Scientist: How does a binder cover an oily patch ringed by charged side chains? That is the problem posed by this site on a PIN domain-containing protein from the TACK group. We start from a helical, 83-residue minibinder.

Target: MPSQMKRRFVDSNIFIYILLKDPRYGTACLRMLERIEKGEDEGVTSTLVVSQVIAHLARRGKDEAIKLFIDYIQEAGIAVMETTFLDFVEAVAEMNRLNLSCSMWDDLVLACQMRRGKVQEIYTNDRDFEKIGWVKPIFP

Starting binder: MTNKELAKELLKKGKKIFKNGQKMSVLERFYALASAQNIIDDDEEDEETKNEAKETKEFVKEHPDESKELYEALKEYYEKKAN

Structure prediction before any mutation:
Amino acid sequence: MPSQMKRRFVDSNIFIYILLKDPRYGTACLRMLERIEKGEDEGVTSTLVVSQVIAHLARRGKDEAIKLFIDYIQEAGIAVMETTFLDFVEAVAEMNRLNLSCSMWDDLVLACQMRRGKVQEIYTNDRDFEKIGWVKPIFP
Amino acid sequence: MTNKELAKELLKKGKKIFKNGQKMSVLERFYALASAQNIIDDDEEDEETKNEAKETKEFVKEHPDESKELYEALKEYYEKKAN
């Protein structure tokens, strides 16, 4: 057992790879969520991530998968942070300060949420998080 | 064995095995339901396979205490596809 439980933010692509059975990443993403369920990691996500998952599934016509995802999140024991207008204000400020592309706006919102929630590590397959100095991505 | 044949065997095994099944965790139930739904939603699957997946989905919803072996079988199946 590690010397202490790690707090880990969960990005949308982790849920999506499981829901849509991605052959490259689905099993690794399942193992990440298993660590959270077993209490080896403390899991955190946000309403922005929930919205990103729903939007992805909706664009693909996956109505039943949306229902399954919402049911799971309600029961999963993953803390769900609210997304506030101030999270966007802070993300835009960091975008300017760090000279990052505006295409990273949502990564920056999540990074600001992580800082507010005192979470340093994120389960994600998005390499852009490497550009944000206070965030450590953990890839599947 | 084809992916279709394997999926059918896993679905049938799930229905038959769980008389003494262990309770699925929240994540295990989610994974099993998502797996069945992916089969239902796959336009390349035949109707027999989709119907078996629909029955499996309903079984998991109604019998979470009896379905863990199905979760283990589905997990093993997708782990083999990833490799």

Colleague: All structures and binding outcomes here are computed, not measured. The binder's second helix lays Leu27, Phe30 and Tyr31 across a patch that includes target Leu19, Leu30, Leu68 and Tyr72. Its polar side chains meet target Lys21 and several glutamates at the rim.

Scientist: What is the expected outcome of Y31M, S35D, Q37R and K57N?

Colleague: Probably much weaker binding, with no reliable pose. Binder Tyr31 and Ser35 originally hydrogen-bond to target Lys21, while Gln37 touches target Glu64 and Lys57 forms a salt bridge with it. Disturbing both polar clusters may be too costly.

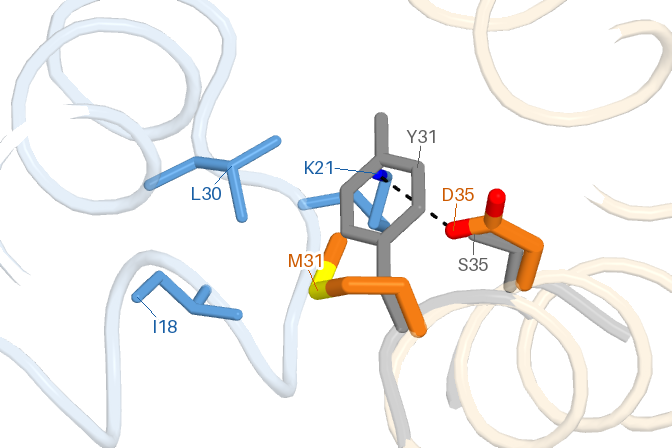
Y31M and S35D, with old side chains gray, new ones orange, and target Ile18, Lys21 and Leu30 blue. Here and below, any dashes link polar atoms that lie close in one sampled model; only those that persist from model to model count as bonds in the text.

Scientist: Suppose I claim that S25V, D41Q, K57W and A82S make a better binder. Do you agree?

Colleague: I disagree; predicted binding is far worse. No placement is dependable, but valine cannot reproduce binder Ser25's hydrogen bond to target Glu37, nor tryptophan Lys57's charge pairing with target Glu64.

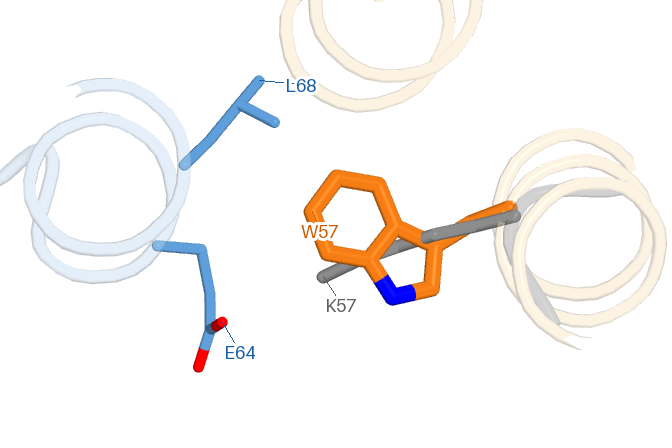
K57W beside target Glu64 and Leu68.

Scientist: Which binds more tightly, the starting design or one with S25Y, Y71H and A82M?

Colleague: The starting design, by a large predicted margin. Binder Tyr25 rests against target Glu37 without serine's hydrogen bond, and His71 loses Tyr71's bond to target Glu34. Met82 finds no lasting contact. Removing partners from both carboxylates plausibly explains the drop.

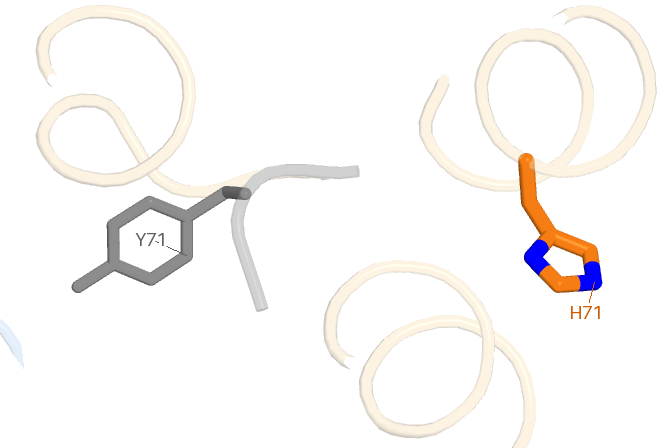
Y71H, with the old binder laid onto the new pose and no target residue close enough to draw.

Scientist: What should we expect from K16E and E69P?

Colleague: Probably improved binding, so both enter the working design. These positions, in the binder's first and fourth helices, have no steady contact with the target before or after, leaving the gain unexplained.

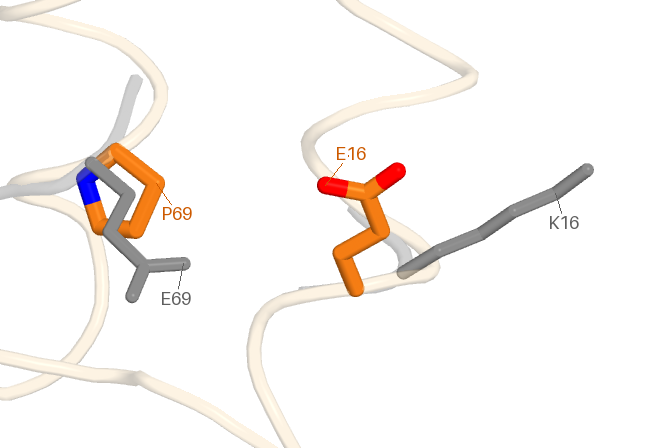
K16E and E69P, with no target residue close enough to draw.

Scientist: Agree or disagree: V26I, F30R and L33V improve on the working design?

Colleague: Disagree; binding is predicted to be far weaker, with no convincing pose. Binder Phe30 normally nestles among target Leu19, Leu68 and Tyr72, flanked by binder Val26 and Leu33. Burying arginine's charge there is probably expensive, though the other substitutions may contribute.

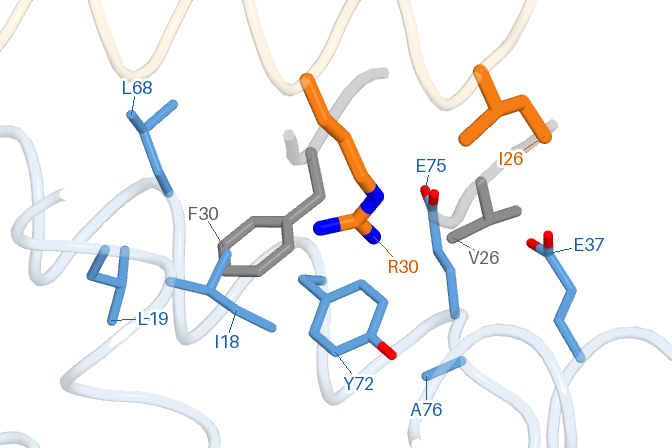
F30R and V26I laid onto the earlier pose, near target Leu19, Glu37, Leu68 and Tyr72.

Scientist: Compare Y31N, L33E, N38L and D41K with the working design. Which binds more tightly?

Colleague: The working design, by far, in the predictions. The variant's placement is uncertain. It could put charge against target Leu68, where binder Leu33 sits, and set binder Lys41 against target Lys62. It also removes Tyr31's ring and the Asn38 amide that bonds to target Leu20's backbone.

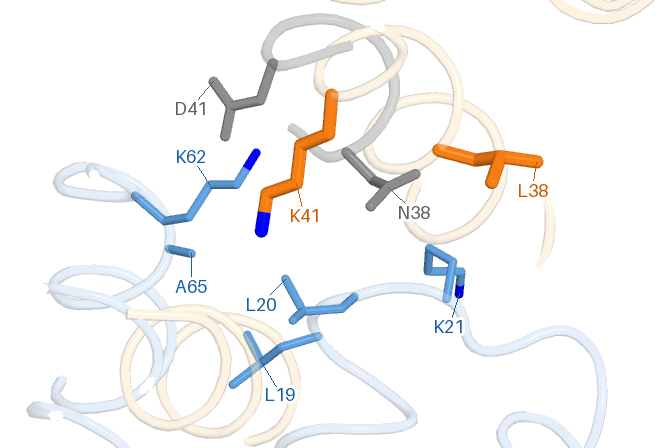
N38L and D41K laid onto the earlier pose, near target Leu20, Lys21 and Lys62.

Scientist: What is the likely effect of V26H, R29K, F30W and D41E?

Colleague: Diminished predicted binding. Binder Trp30 reaches further, adding target Ile18 and Phe69, and Glu41 forms a salt bridge with target Lys62. However, His26 lacks Val26's contacts with target Glu37 and Tyr72, and binder Tyr31 and Asn38 lose their hydrogen bonds. The added bulk may unsettle its neighbours.

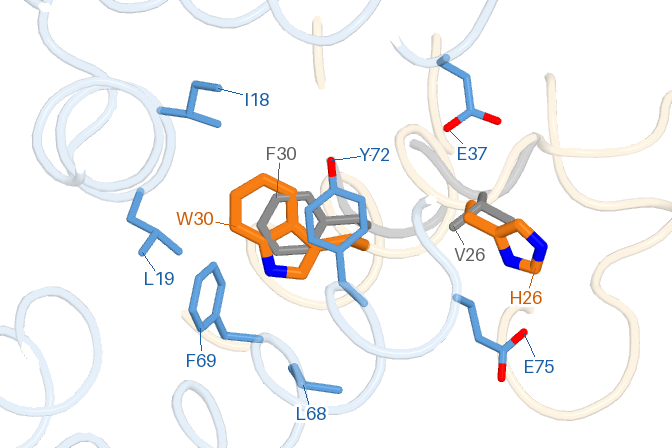
F30W and V26H with target Ile18, Glu37, Phe69, Tyr72 and Glu75.

Scientist: Would you agree that N38A, A53M, E58K and L74F make a better binder?

Colleague: I agree, it is predicted to bind better, and all four join the working design. Binder Ala38 still touches target Lys21 but gives up the bond to target Leu20, which therefore seems dispensable. The other three sit off the interface. Binder Leu27 gains packing against target Glu37, while Tyr31 and Ala34 lose some, so no single cause stands out.

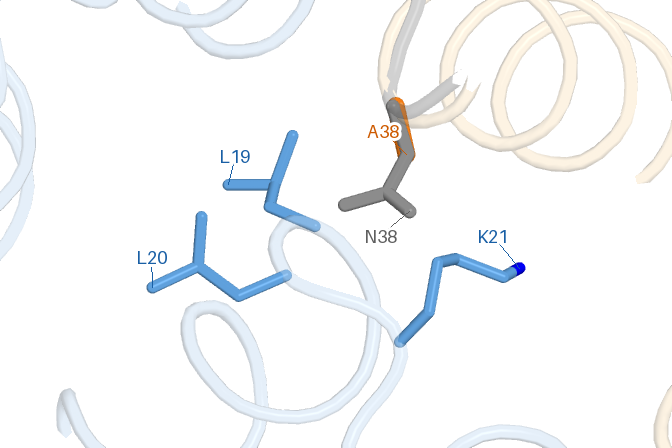
N38A beside target Leu19, Leu20 and Lys21.

Scientist: Which holds the target more tightly, the working design or one with L27M and Q37H?

Colleague: The working design is predicted to, by a wide margin; the variant has no trustworthy pose. Binder Leu27 fits among target Leu30, Leu33, Glu34, Glu37 and Tyr72, a hollow that may prefer its branched shape to flexible methionine. Histidine could also disturb binder Gln37's seat on target Glu64 and Leu68.

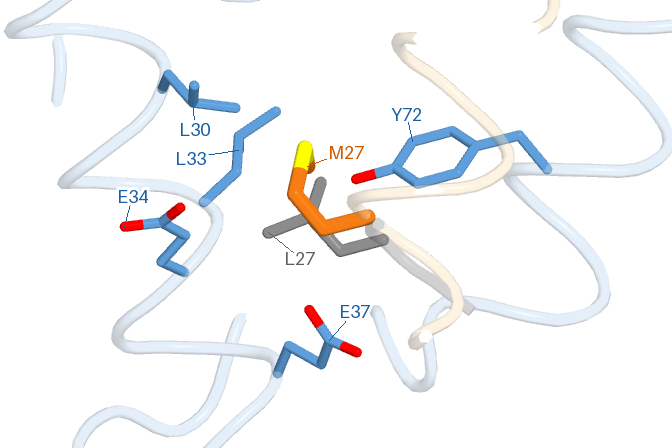
L27M among target Leu30, Leu33, Glu34, Glu37 and Tyr72.

Scientist: What do you expect of F30Y, Y31W and K81R?

Colleague: Probably diminished binding. Binder Tyr30 leaves target Leu19 and Leu68 and hydrogen-bonds to target Glu75, as though its hydroxyl draws the ring toward the polar rim. Trp31 keeps target Leu30 but loses Ile18 and Lys21. Binder position 81 stays out of contact.

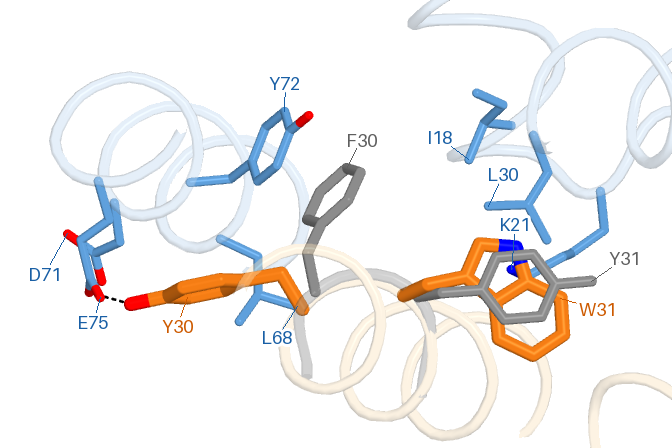
F30Y and Y31W with target Ile18, Lys21, Leu30, Leu68, Tyr72 and Glu75.

Scientist: Take the claim that F30V, S35Q and A82T strengthen binding. Does it hold?

Colleague: No; computed binding is far worse, and the pose is unresolved. Valine is probably too short to fill binder Phe30's space among target Leu19, Leu68 and Tyr72. Binder Ser35, a partner of target Lys21, and the peripheral Ala82 change too, so the cause is not isolated.

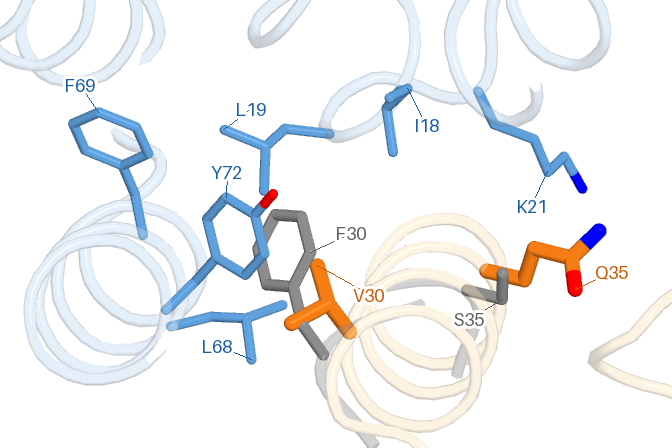
F30V and S35Q near target Leu19, Lys21, Leu68 and Tyr72.

Scientist: Between the working design and one with Y31F and A82M, which binds more tightly?

Colleague: The predictions favor the working design. Binder Phe31 retains target Leu30 but loses Ile18 and, lacking a hydroxyl, the bond to Lys21. Binder Met82 gains packing around target Pro23 and Thr27, apparently without compensating.

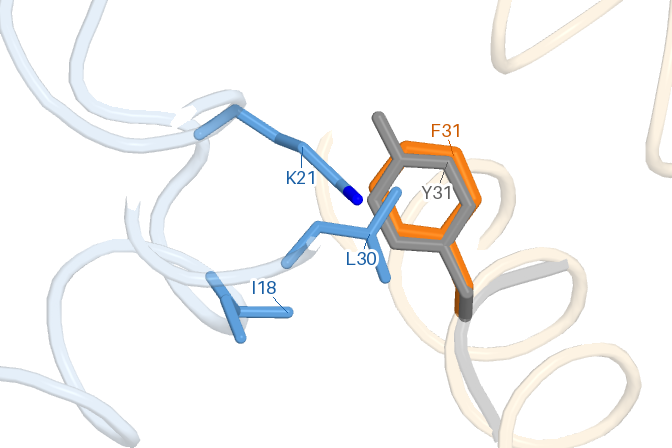
Y31F beside target Ile18, Lys21 and Leu30.

Scientist: What is the expected result of Y31V, A34V, S35Q and E79H?

Colleague: Probably greatly diminished binding. Binder Val34 meets target Leu19 and Gln35 keeps the bond to target Lys21, but Val31 only grazes target Leu30, and His79 makes no lasting contact. The binder shifts, breaking Tyr71's bond to target Glu34. Tyr31's ring may help hold it in register.

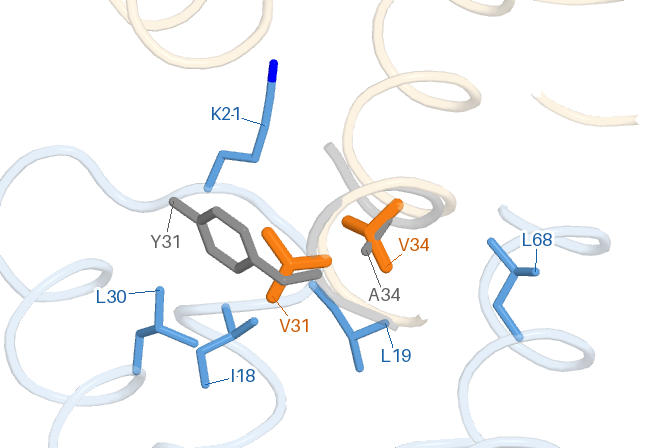
Y31V and A34V with target Ile18, Leu19, Lys21, Leu30 and Leu68.

Scientist: Agree or disagree: F18D, P69E and E72I give a better binder?

Colleague: Agree; predicted binding improves, and the working design takes all three. Binder position 18 lies in a loop and the others in the fourth helix. None engages the target before or after, so contacts offer no explanation. P69E restores the original glutamate, showing that this design can do without the proline.

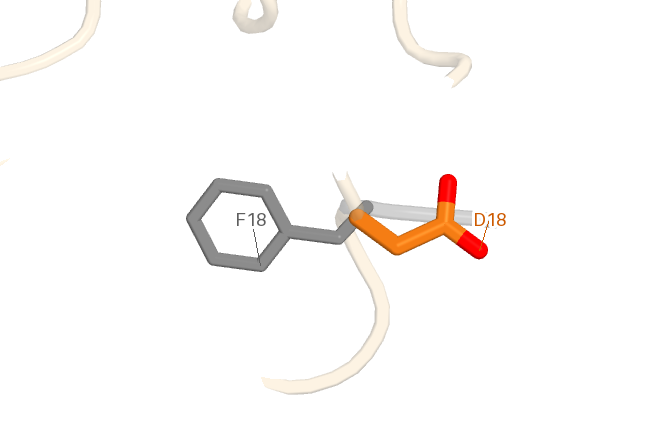
F18D, with no target residue close enough to draw.

Scientist: Set S25Y, F30W, Y78Q and K81V against that working design. Which is tighter?

Colleague: The working design, by a large computed margin. The variant cannot be placed reliably. It removes binder Ser25's hydroxyl from target Glu37 and Tyr78's ring from target Lys21, while tryptophan may crowd Phe30's pocket. Binder Lys81 has only a glancing contact to lose.

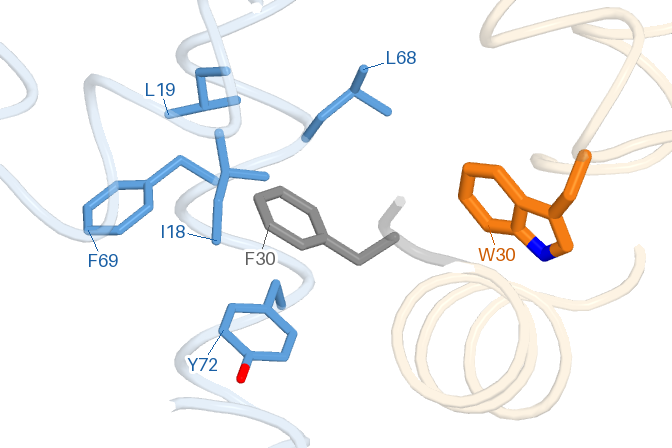
F30W laid onto the earlier pose, among target Ile18, Leu19, Leu68, Phe69 and Tyr72.

Scientist: What should R29L, A34N and Q37F do to binding?

Colleague: They are expected to weaken it greatly, leaving no clear pose. Leucine cannot replace binder Arg29's salt bridge to target Glu75. Asn34 would bring a polar group near target Leu19, and Phe37 might suit target Glu64 less well than glutamine does.

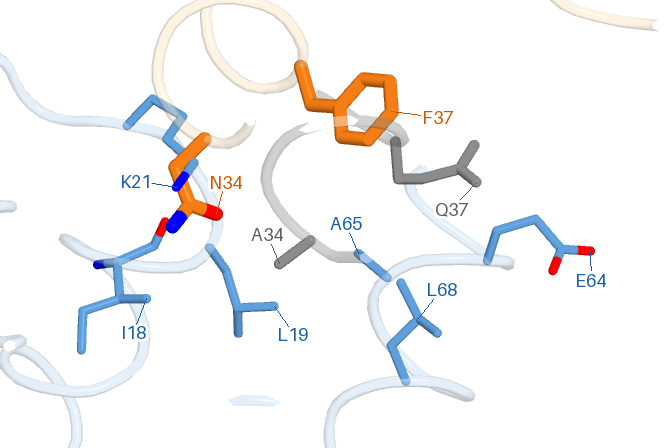
Q37F and A34N laid onto the earlier pose, near target Leu19, Lys21, Glu64 and Leu68.

Scientist: Suppose I say V26A, L27V and D41E bind better. Do you agree?

Colleague: I disagree; modelled binding is much worse. Binder Ala26 loses target Tyr72, Val27 loses target Leu30 and Glu34, and the hydrogen bonds from binder positions 25 to 27 to target Glu37 disappear. Glu41's salt bridge to target Lys62 and some new packing elsewhere seem insufficient to offset that.

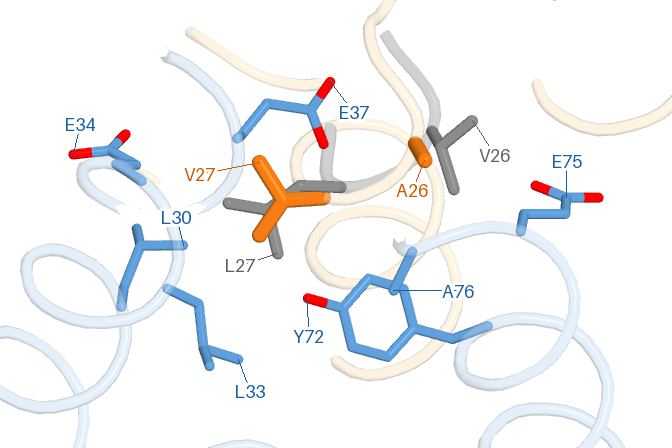
L27V and V26A with target Leu30, Glu34, Glu37, Tyr72 and Glu75.

Scientist: Which binds more tightly, a design with E28N and N83Q or the working design?

Colleague: Neither; they are predicted to be about equal, and the working design stays. Binder Asn28 loses a faint contact with target Glu37, and Gln83 loses a backbone hydrogen bond with target Pro23. Both contacts appear to matter little.

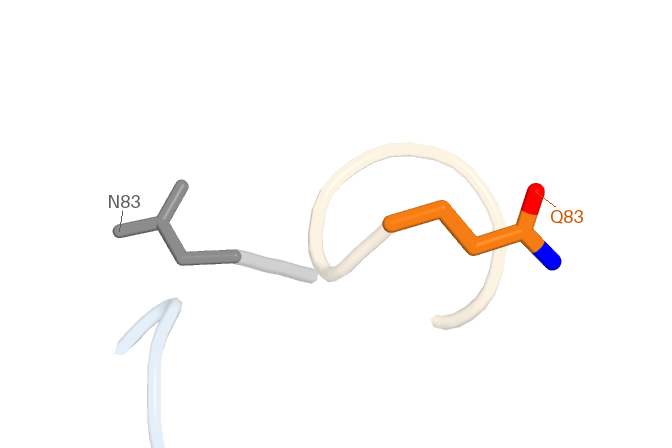
N83Q, with the old binder laid onto the new pose and no target residue close enough to draw.

Scientist: Which design is best overall?

Colleague: The one carrying K16E, F18D, N38A, A53M, E58K, E72I and L74F. It is predicted to bind far better than the start, with a confidently modelled interface.

Its sequence: MTNKELAKELLKKGKEIDKNGQKMSVLERFYALASAQAIIDDDEEDEETKNEMKETKKFVKEHPDESKELYIAFKEYYEKKAN

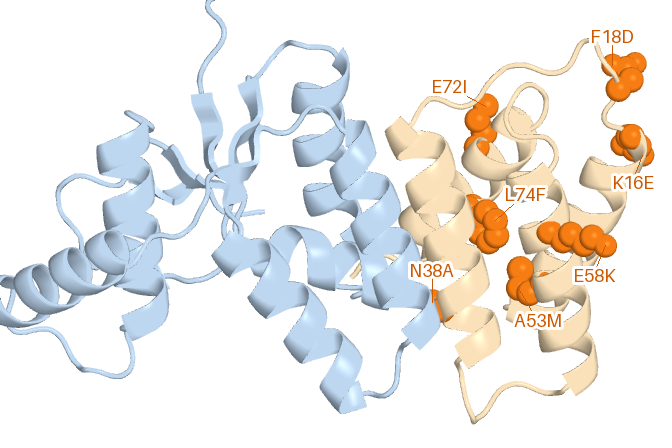
The final complex, with the target pale blue, the binder pale orange and side chains that differ from the start as orange spheres.

Scientist: So what does this target want from a binder?

Colleague: The predictions favor a closely fitted hydrophobic centre: binder Val26 and Leu27 against target Tyr72, Phe30 and Leu33 against target Leu68, and Tyr31 over target Ile18 and Leu30. Tyr31's bond to target Lys21 is absent from the final model, so its packing may matter more.

At the rim, they favor hydrogen-bond donors for target Glu37, supplied by binder Ser25 and the adjoining backbone. Binder Tyr71 and Lys75 meet target Glu34, Arg29 and Lys57 pair with target Glu75 and Glu64, and Ser35 and Tyr78 engage target Lys21.

They disfavor shrinking, enlarging or charging the central side chains, or stripping the target's glutamates of partners, even when new contacts appear. Since substitutions come in groups, these preferences are inferences. The designs with improved predicted binding all keep the central residues and vary only the edge of the interface or positions away from it.